Engineer: The surface this minibinder covers is a stretch of strands and connecting loops on bacterial elongation factor P.

The target sequence is: MIDVNKLKVGVTFTEEGQPFRVMKYDFTKMGRGNATIKVKAKNLFNGTIVTKGFISGNMVEDILLDKKHLQYLYKDDEKGYFMDPVSFDQFEIPLKVLGDDVSYLVEGEKAWVLFWDEKILGVEVPSSVIMKITESDPGARGNTVSNVLKPAKTASGLTVMVPLFINPGDSIKINTETGEYTGRAN

The starting binder is: QSLEEMSDAELQAAFLEAFARRKMYRAEQLQLGPEDRARDRELDEQIEANLQLQRDIFPILGRNAQ

Computed backbone of the complex, before any changes:
């Protein structure tokens, strides 16, 4: 149990059987009365953000999420397939649970998978990933200004806007929060 | 067919060896310059071959683990 005054950004808690992560915390004290706490919390089962109001001194049950570093091997139309390289435990994670984050996973690389109890909440993608371009139009032209961008695709089906000098076979760095090209990885 | 005859311990070792080889090849690949296209393609082939070995092992270990 945790005092609601401690529900700072990043804290995880449960309410009515639902896991939440604090996204925003606001504290208001009006005169001599009890302080009011307003929290925007992400429901970790469905991704919905809700606003919750509390009075200072209220208690909620804090929770601890578990993370496992699993090797992502492949996906099909329904699931991604992962293995713990230490225990050899296998995890088949529905694409609907992985969501759009699956496009930033590189087959053969490790990914952090989030658990609450034995339920899988999704993956935690790193802030930057290196991915190889599989498709793009030729862009090496004279007089081309370096800040002109073109679409390119990765093997995962992700489309990224890249400089014209990027060709199929090149590896690039991508900011996973914005989806933007941030540099060549060679 | 030979994978089906391997013990779980042998499959686990082969899986880890393929993982280690992929890591080694990927590290070399990241050190290549723009002129090393032929070596880059060769490393891609090795990386994919070892990943495919891991993919082939995966269902066999899963079946044995129940």
């Amino acid at each position: 149990m945790i005092d609601v005054n401690k529900l700072k950004v990043g804290v995880t808690f449960t309410e009515e059987g639902q896991p939440f992560r604090v996204m925003k915390y606001d504290f208001t004290k009006m005169g001599r009365g009890n302080a009011t706490i307003k929290v925007k919390a992400k429901n970790l089962f469905n991704g919905t953000i809700v606003t919750k109001g509390f009075i200072s001194g209220n208690m909620v049950e804090d929770i601890l999420l578990d993370k496992k570093h699993l090797q992502y091997l492949y996906k099909d139309d329904e699931k991604g397939y992962f293995m713990d390289p230490v225990s050899f435990d296998q995890f088949e994670i529905p694409l609907k649970v992985l969501g759009d984050d699956v496009s930033y996973l590189v087959e053969g690389e490790k990914a952090w998978v989030l658990f609450w109890d034995e339920k899988i909440l999704g993956v935690e993608v790193p802030s930057s990933v290196i991915m190889k371009i599989t498709e793009s139009d030729p862009g090496a032209r004279g007089n081309t200004v370096s800040n002109v961008l073109k679409p390119a695709k990765t093997a995962s089906g992700l489309t990224v806007m890249v400089p014209l000098f990027i060709n199929p076979g090149d590896s690039i760095k991508i900011n996973t929060e914005t989806g933007e090209y941030t540099g060549r990885a060679n | 067919q030979s994978l089906e005859e391997m013990s779980d311990a042998e499959l686990q070792a082969a899986f880890l060896e393929a993982f280690a080889r992929r890591k080694m090849y990927r590290a070399e690949q990241l050190q290549l310059g723009p002129e090393d296209r032929a070596r880059d393609r060769e490393l891609d082939e090795q990386i994919e071959a070892n990943l495919q070995l891991q993919r082939d092992i995966f269902p066999i270990l899963g079946r044995n683990a129940q």

How do they meet?

Analyst: Binder helices 1 and 2 lie across the target's hydrophobic L73, M83 and F88, with polar contacts nearby. All structures here are predicted, and every binding outcome is computed from them rather than measured. Each step changes the incumbent, the best binder so far.

Engineer: What do Q12L, F19H and D40H do together?

Analyst: They are predicted to diminish binding sharply. In the incumbent, Q12 rests on the target's F88, F19 lies against its Q71 and K110, and D40 grazes its K132. The variant has no reliable placement, so no single change can be blamed.

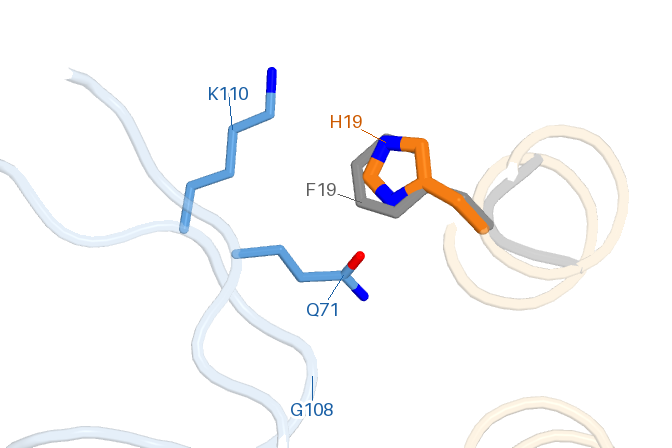
F19H overlaid on the incumbent's pose near target Q71, G108 and K110, with the old side chain gray, the new one orange and target residues blue. The close-ups each come from a single predicted structure, whose polar contacts are dashed; the text counts only contacts that most of the models share.

Engineer: And F15V with F58Y?

Analyst: That is expected to be a far weaker binder, with uncertain docking. Both phenylalanines cover the target's L73 and M83. Valine offers less surface and tyrosine adds a polar hydroxyl, so either could disturb this hydrophobic patch.

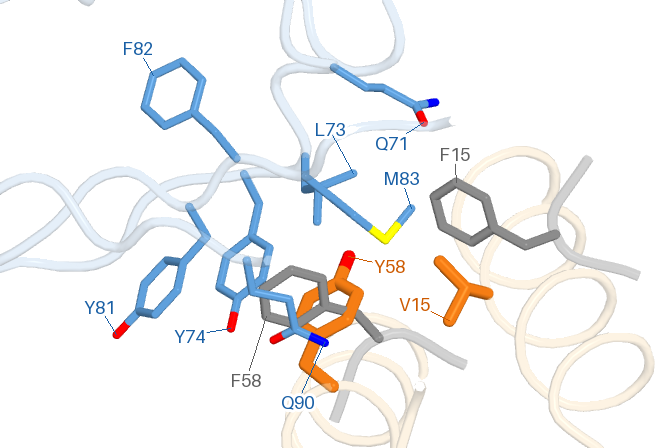
F58Y and F15V near target L73, Y81 and M83.

Engineer: What about F15Y alone?

Analyst: It is predicted to diminish binding greatly. F15 sits in helix 1 against the target's L73, M83 and F88. The added hydroxyl appears poorly tolerated among its present neighbours, but no dependable pose shows why.

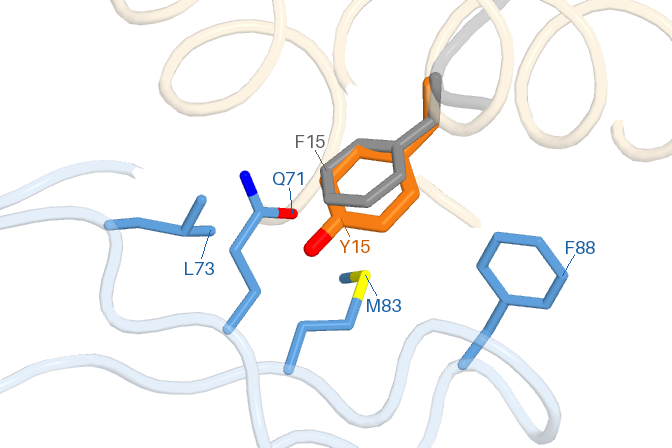
F15Y overlaid on the incumbent's pose beside target Q71, L73, M83 and F88.

Engineer: How do D8N and D40N fare?

Analyst: They are predicted to boost binding, and both enter the incumbent. Position 8 stays clear of the target. N40, in helix 2, trades a glancing contact with target K132 for a hydrogen bond to the target's G169 backbone, while binder L16 gains target P85. An amide can donate a hydrogen bond where aspartate cannot, a plausible but unisolated cause.

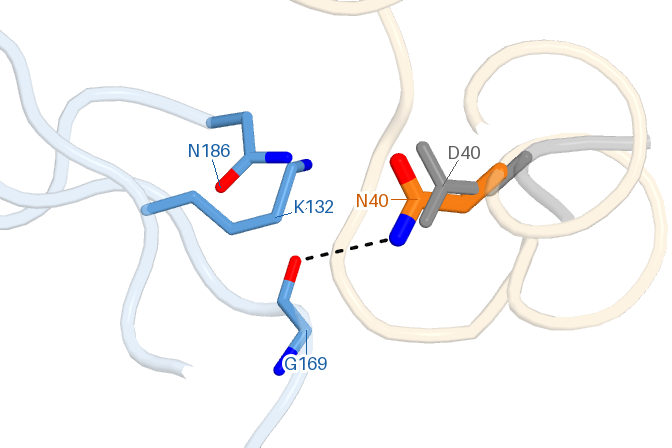
D40N near target K132, G169 and N186.

Engineer: What comes of L16F, F19K and R26A?

Analyst: A much weaker binder is expected, without a credible pose. These helix 1 changes enlarge the residue touching target P85 and F88, put positive charge near target K110, and remove a salt bridge to target E109. Any could contribute.

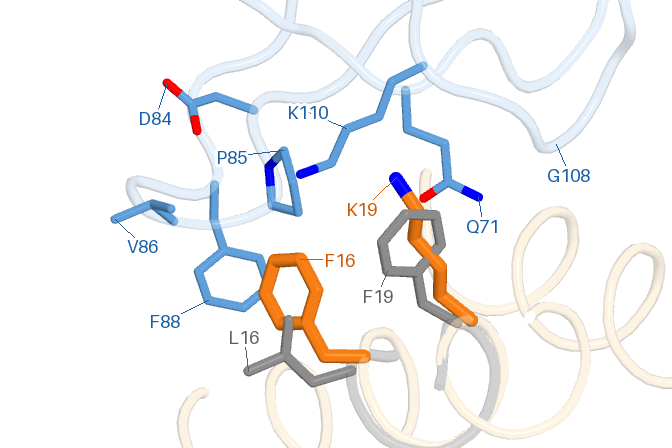
L16F and F19K overlaid on the incumbent's pose near target P85, F88 and K110.

Engineer: And L51F with Q54M?

Analyst: The pair is predicted to diminish binding. F51 keeps the target's E107 and G108 and reaches its L73. M54 also meets L73 but cannot keep glutamine's hydrogen bond to target Q71. Binder R55 loses its bond to the L73 backbone too, so the added packing may not repay the lost polar contacts.

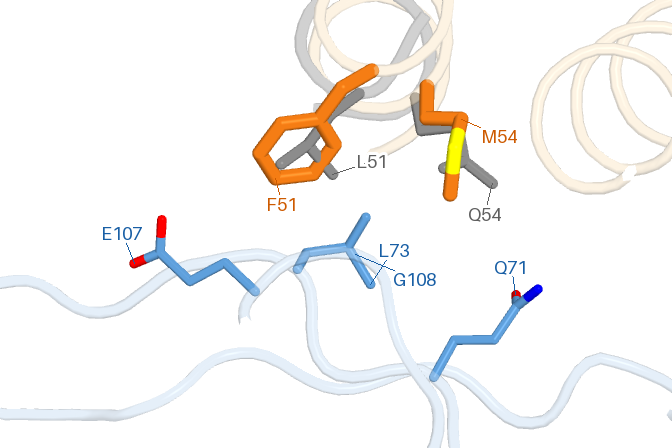
L51F and Q54M beside target Q71, L73, E107 and G108.

Engineer: Take F15Y, Q29R and L51A.

Analyst: This is expected to be a far weaker binder. Y15 keeps the ring's packing and hydrogen-bonds to target Q71. R29 bonds to the target's G169 backbone but brings positive charge near its K132, and A51 lets go of its E107 and G108. Repulsion and lost packing are suspects, yet F15Y has already fared badly alone.

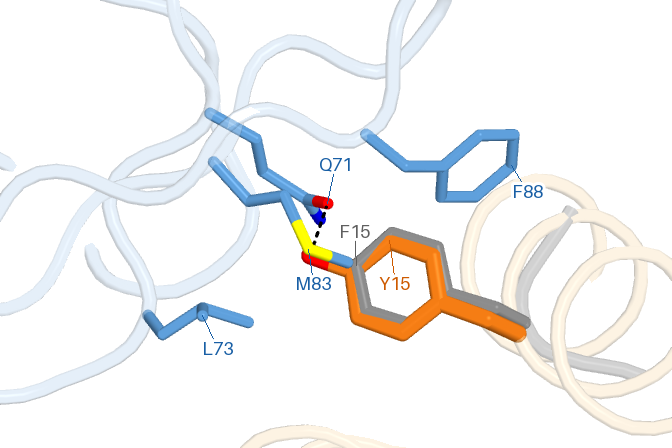
F15Y among target Q71, L73, M83 and F88.

Engineer: What happens with L16Y and F58I?

Analyst: They are predicted to diminish binding severely, leaving the pose unresolved. F58 spans the target's L73, Y74, Y81, M83 and Q90, which isoleucine probably cannot cover. Tyrosine at 16 might also crowd target P85 and F88.

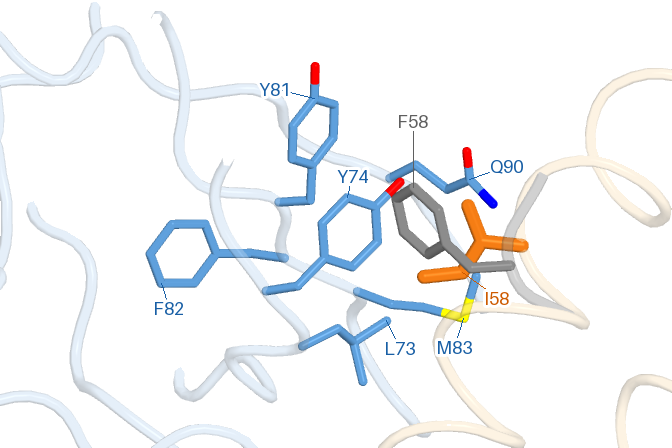
F58I overlaid on the incumbent's pose near target L73, Y81 and M83.

Engineer: And F15R with L16N?

Analyst: Expect a far weaker binder, with no trustworthy placement. Charged and polar groups replace the side chains covering target L73, M83, P85 and F88, and burying them there is probably costly.

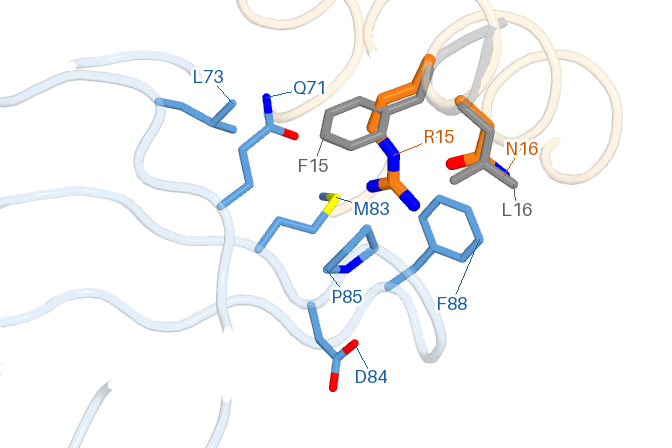
F15R and L16N overlaid on the incumbent's pose near target M83, P85 and F88.

Engineer: How about L16F, R22E and F58R?

Analyst: Together they are predicted to diminish binding heavily, and no convincing pose emerges. Glutamate cannot donate R22's hydrogen bond to the target's G108 backbone, R58 brings charge to a largely hydrophobic site, and F16 adds bulk by target F88. Their effects cannot be separated.

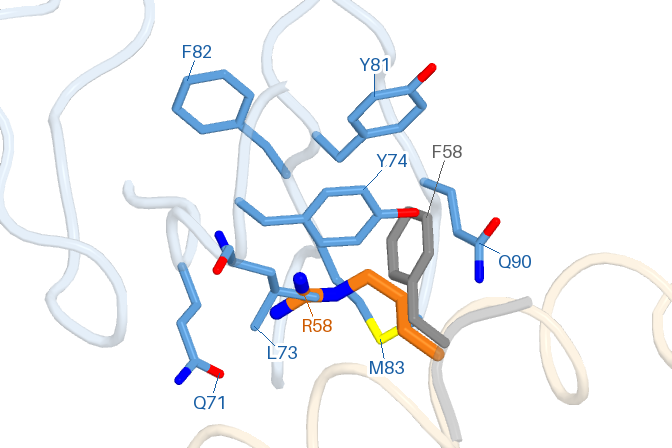
F58R overlaid on the incumbent's pose near target L73, Y81 and M83.

Engineer: What does P59I do?

Analyst: It is predicted to boost binding and joins the incumbent. Proline makes no lasting target contact, and isoleucine only brushes target Y74, which explains little. Removing a proline may steady helix 2 beside binder F58.

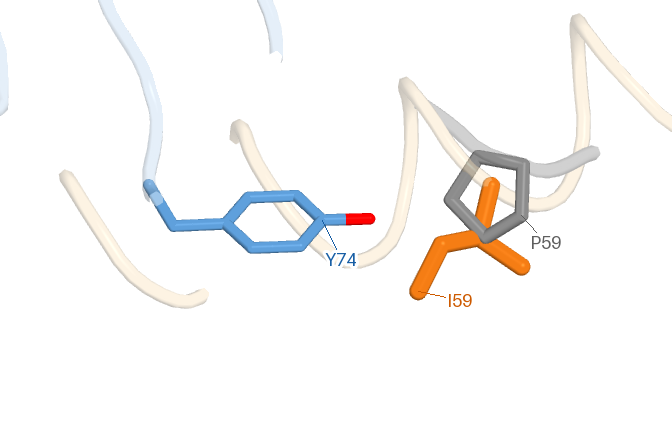
P59I near target Y74.

Engineer: And Q54Y?

Analyst: That makes for a much weaker expected binder. Tyrosine settles against target L73 and G108 but gives up the hydrogen bond to target Q71, while binder R22 and L51 lose G108. As with methionine, extra packing seems a poor exchange for glutamine's polar contact.

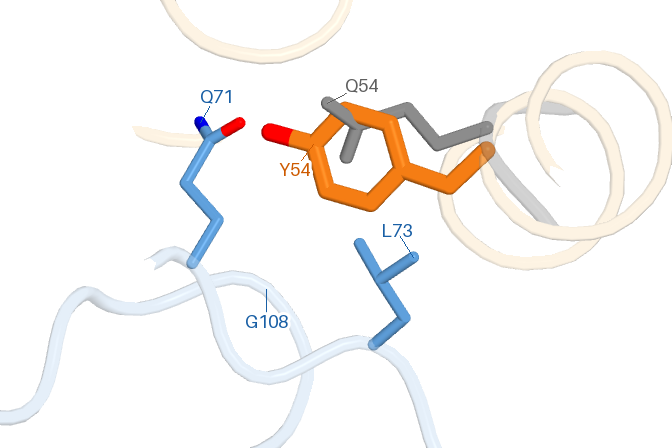
Q54Y beside target Q71, L73 and G108.

Engineer: What about R55K?

Analyst: It is predicted to diminish binding. Lysine keeps the packing on target Y74 and the salt bridge with target E107, but loses the hydrogen bond to the target's L73 backbone. Arginine's longer, branched head probably serves both polar partners more easily.

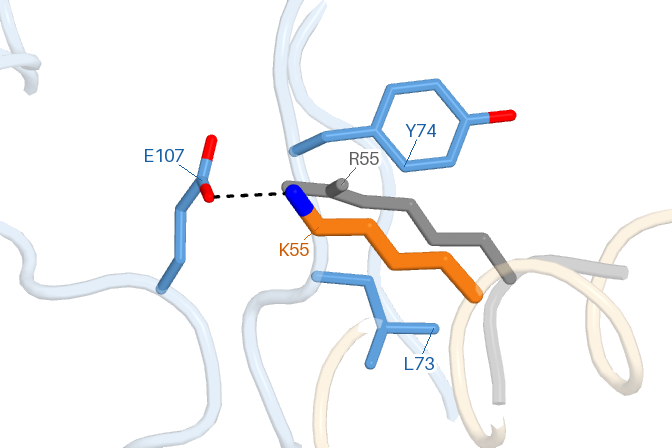
R55K near target L73, Y74 and E107.

Engineer: How do F15Y, F19V and R22I fare?

Analyst: This is expected to be a stronger binder, and all three enter the incumbent. Y15 keeps its packing and hydrogen-bonds to target Q71. V19 retains Q71 but leaves target K110. I22 releases target G108, while binder R26 engages the target's E107 backbone and E109. Since F15Y alone fares badly, its partners matter. Perhaps the smaller valine makes room for the hydroxyl, though R22I could contribute too.

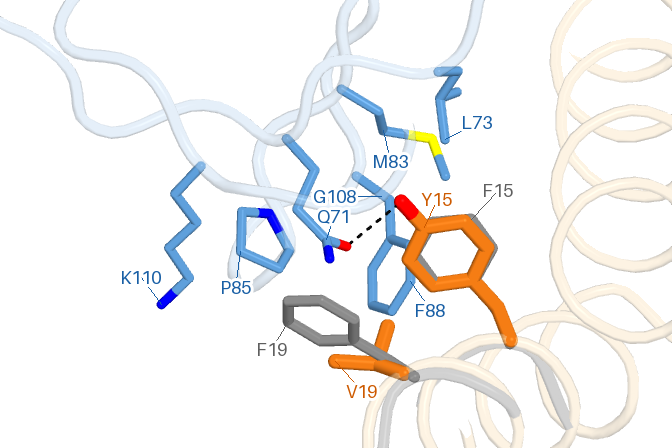
F15Y and F19V near target Q71, L73, M83 and F88.

Engineer: And V19I, Q29E and L51E?

Analyst: They are predicted to diminish binding. I19 still touches target Q71, and E29 gains a salt bridge with target K132. E51, however, replaces packing on target E107 with a negative charge beside it, the likeliest cost of the three.

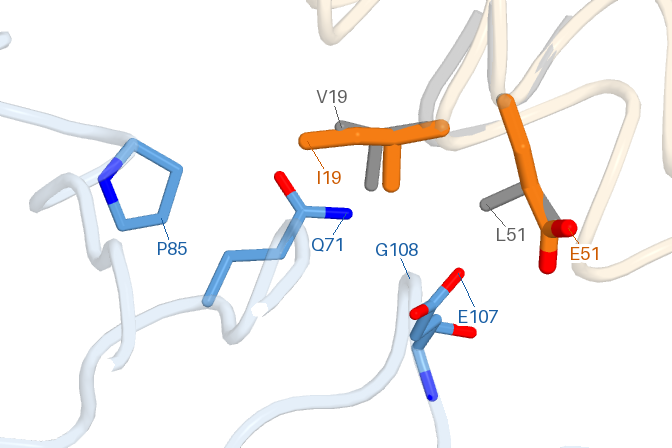
L51E and V19I near target Q71, E107 and G108.

Engineer: What comes of P34Q?

Analyst: Predicted binding is essentially unchanged, so the incumbent stays. In the binder's loop, proline just grazes target R184, whereas glutamine hydrogen-bonds to the target's R184, D170 and F165 backbone. Binder L30 loses target A185, and exposed hydrogen bonds may gain little over those with water.

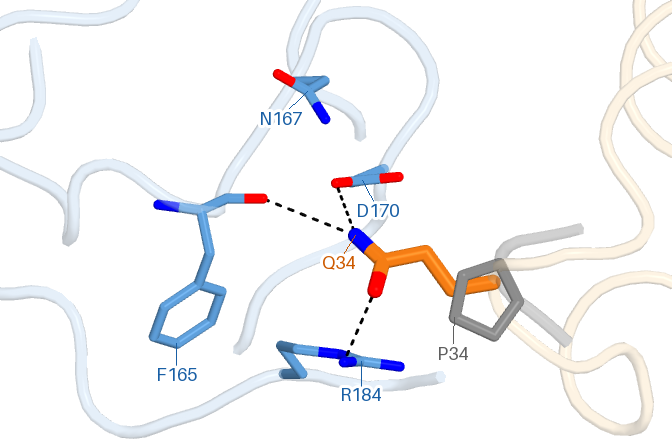
P34Q near target F165, D170 and R184.

Engineer: Take F58L with G62V.

Analyst: A far weaker binder is expected. L58 holds only target L73, losing Y74, Y81, M83 and Q90, including the backbone hydrogen bond to Q90. Position 62 skims Q90 either way, so the missing ring is the more likely cause.

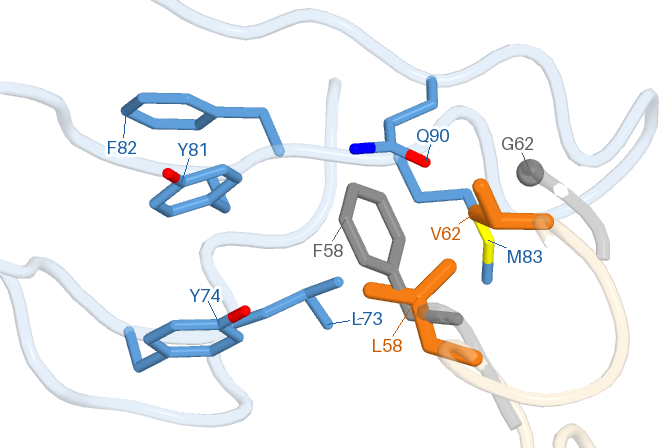
F58L and G62V near target L73, Y81, M83 and Q90.

Engineer: And R55K on this incumbent?

Analyst: Predicted binding stays about level, and the arginine remains. Both residues lie against target Y74 and pair with target E107. Here R55 already lacks the bond to the target's L73 backbone, which may be why lysine now costs so little.

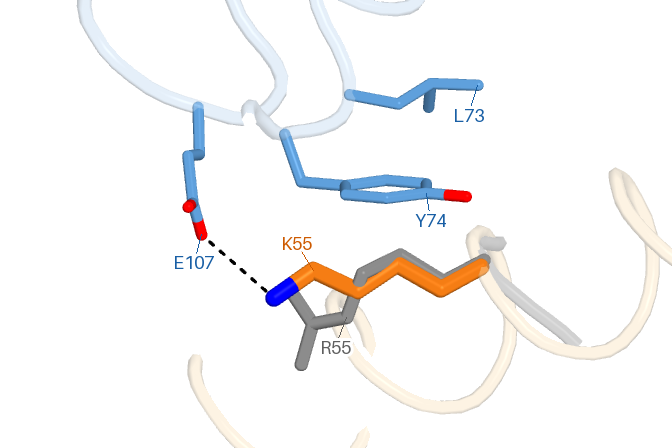
R55K beside target L73, Y74 and E107.

Engineer: Which design is best overall?

Analyst: The one carrying D8N, F15Y, F19V, R22I, D40N and P59I. It has a confidently modelled interface and is expected to be a far stronger binder than the start.

Its sequence is: QSLEEMSNAELQAAYLEAVARIKMYRAEQLQLGPEDRARNRELDEQIEANLQLQRDIFIILGRNAQ

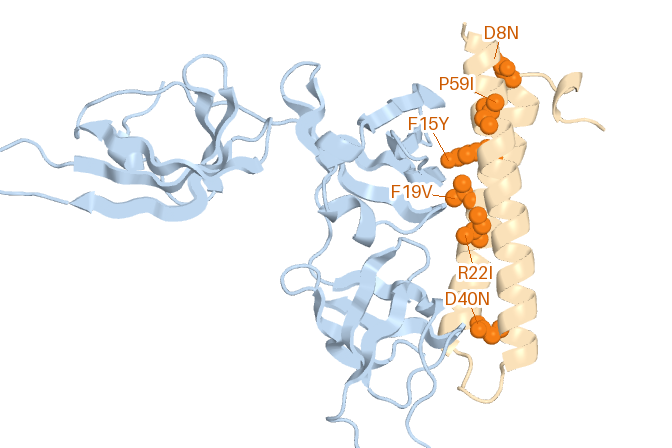
The final complex, with the target pale blue, the binder pale orange and side chains that differ from the start as orange spheres.

Engineer: So what does this target want from a binder?

Analyst: The predictions favor aromatic rings at binder positions 15 and 58 over the target's L73 and M83, with leucine at 16 against its F88. Position 58 does best as phenylalanine, although every replacement comes with other changes. Tyrosine at 15 can bond to target Q71, but is favored only alongside V19 and I22.

Around that core, they favor glutamine at 54, leucine at 51, and a positive residue at 55 facing target E107, with arginine the safer choice. Binder R26, R37 and D44 pair with target E109, D170 and K132, and N40 bonds to the target's G169 backbone. Isoleucine is preferred to proline at 59.

They argue against shrinking or charging the core rings, putting a large hydrophobic side chain at 54, and adding like charges beside target E107 or K132. Extra hydrogen bonds from the binder's loop bring no predicted gain.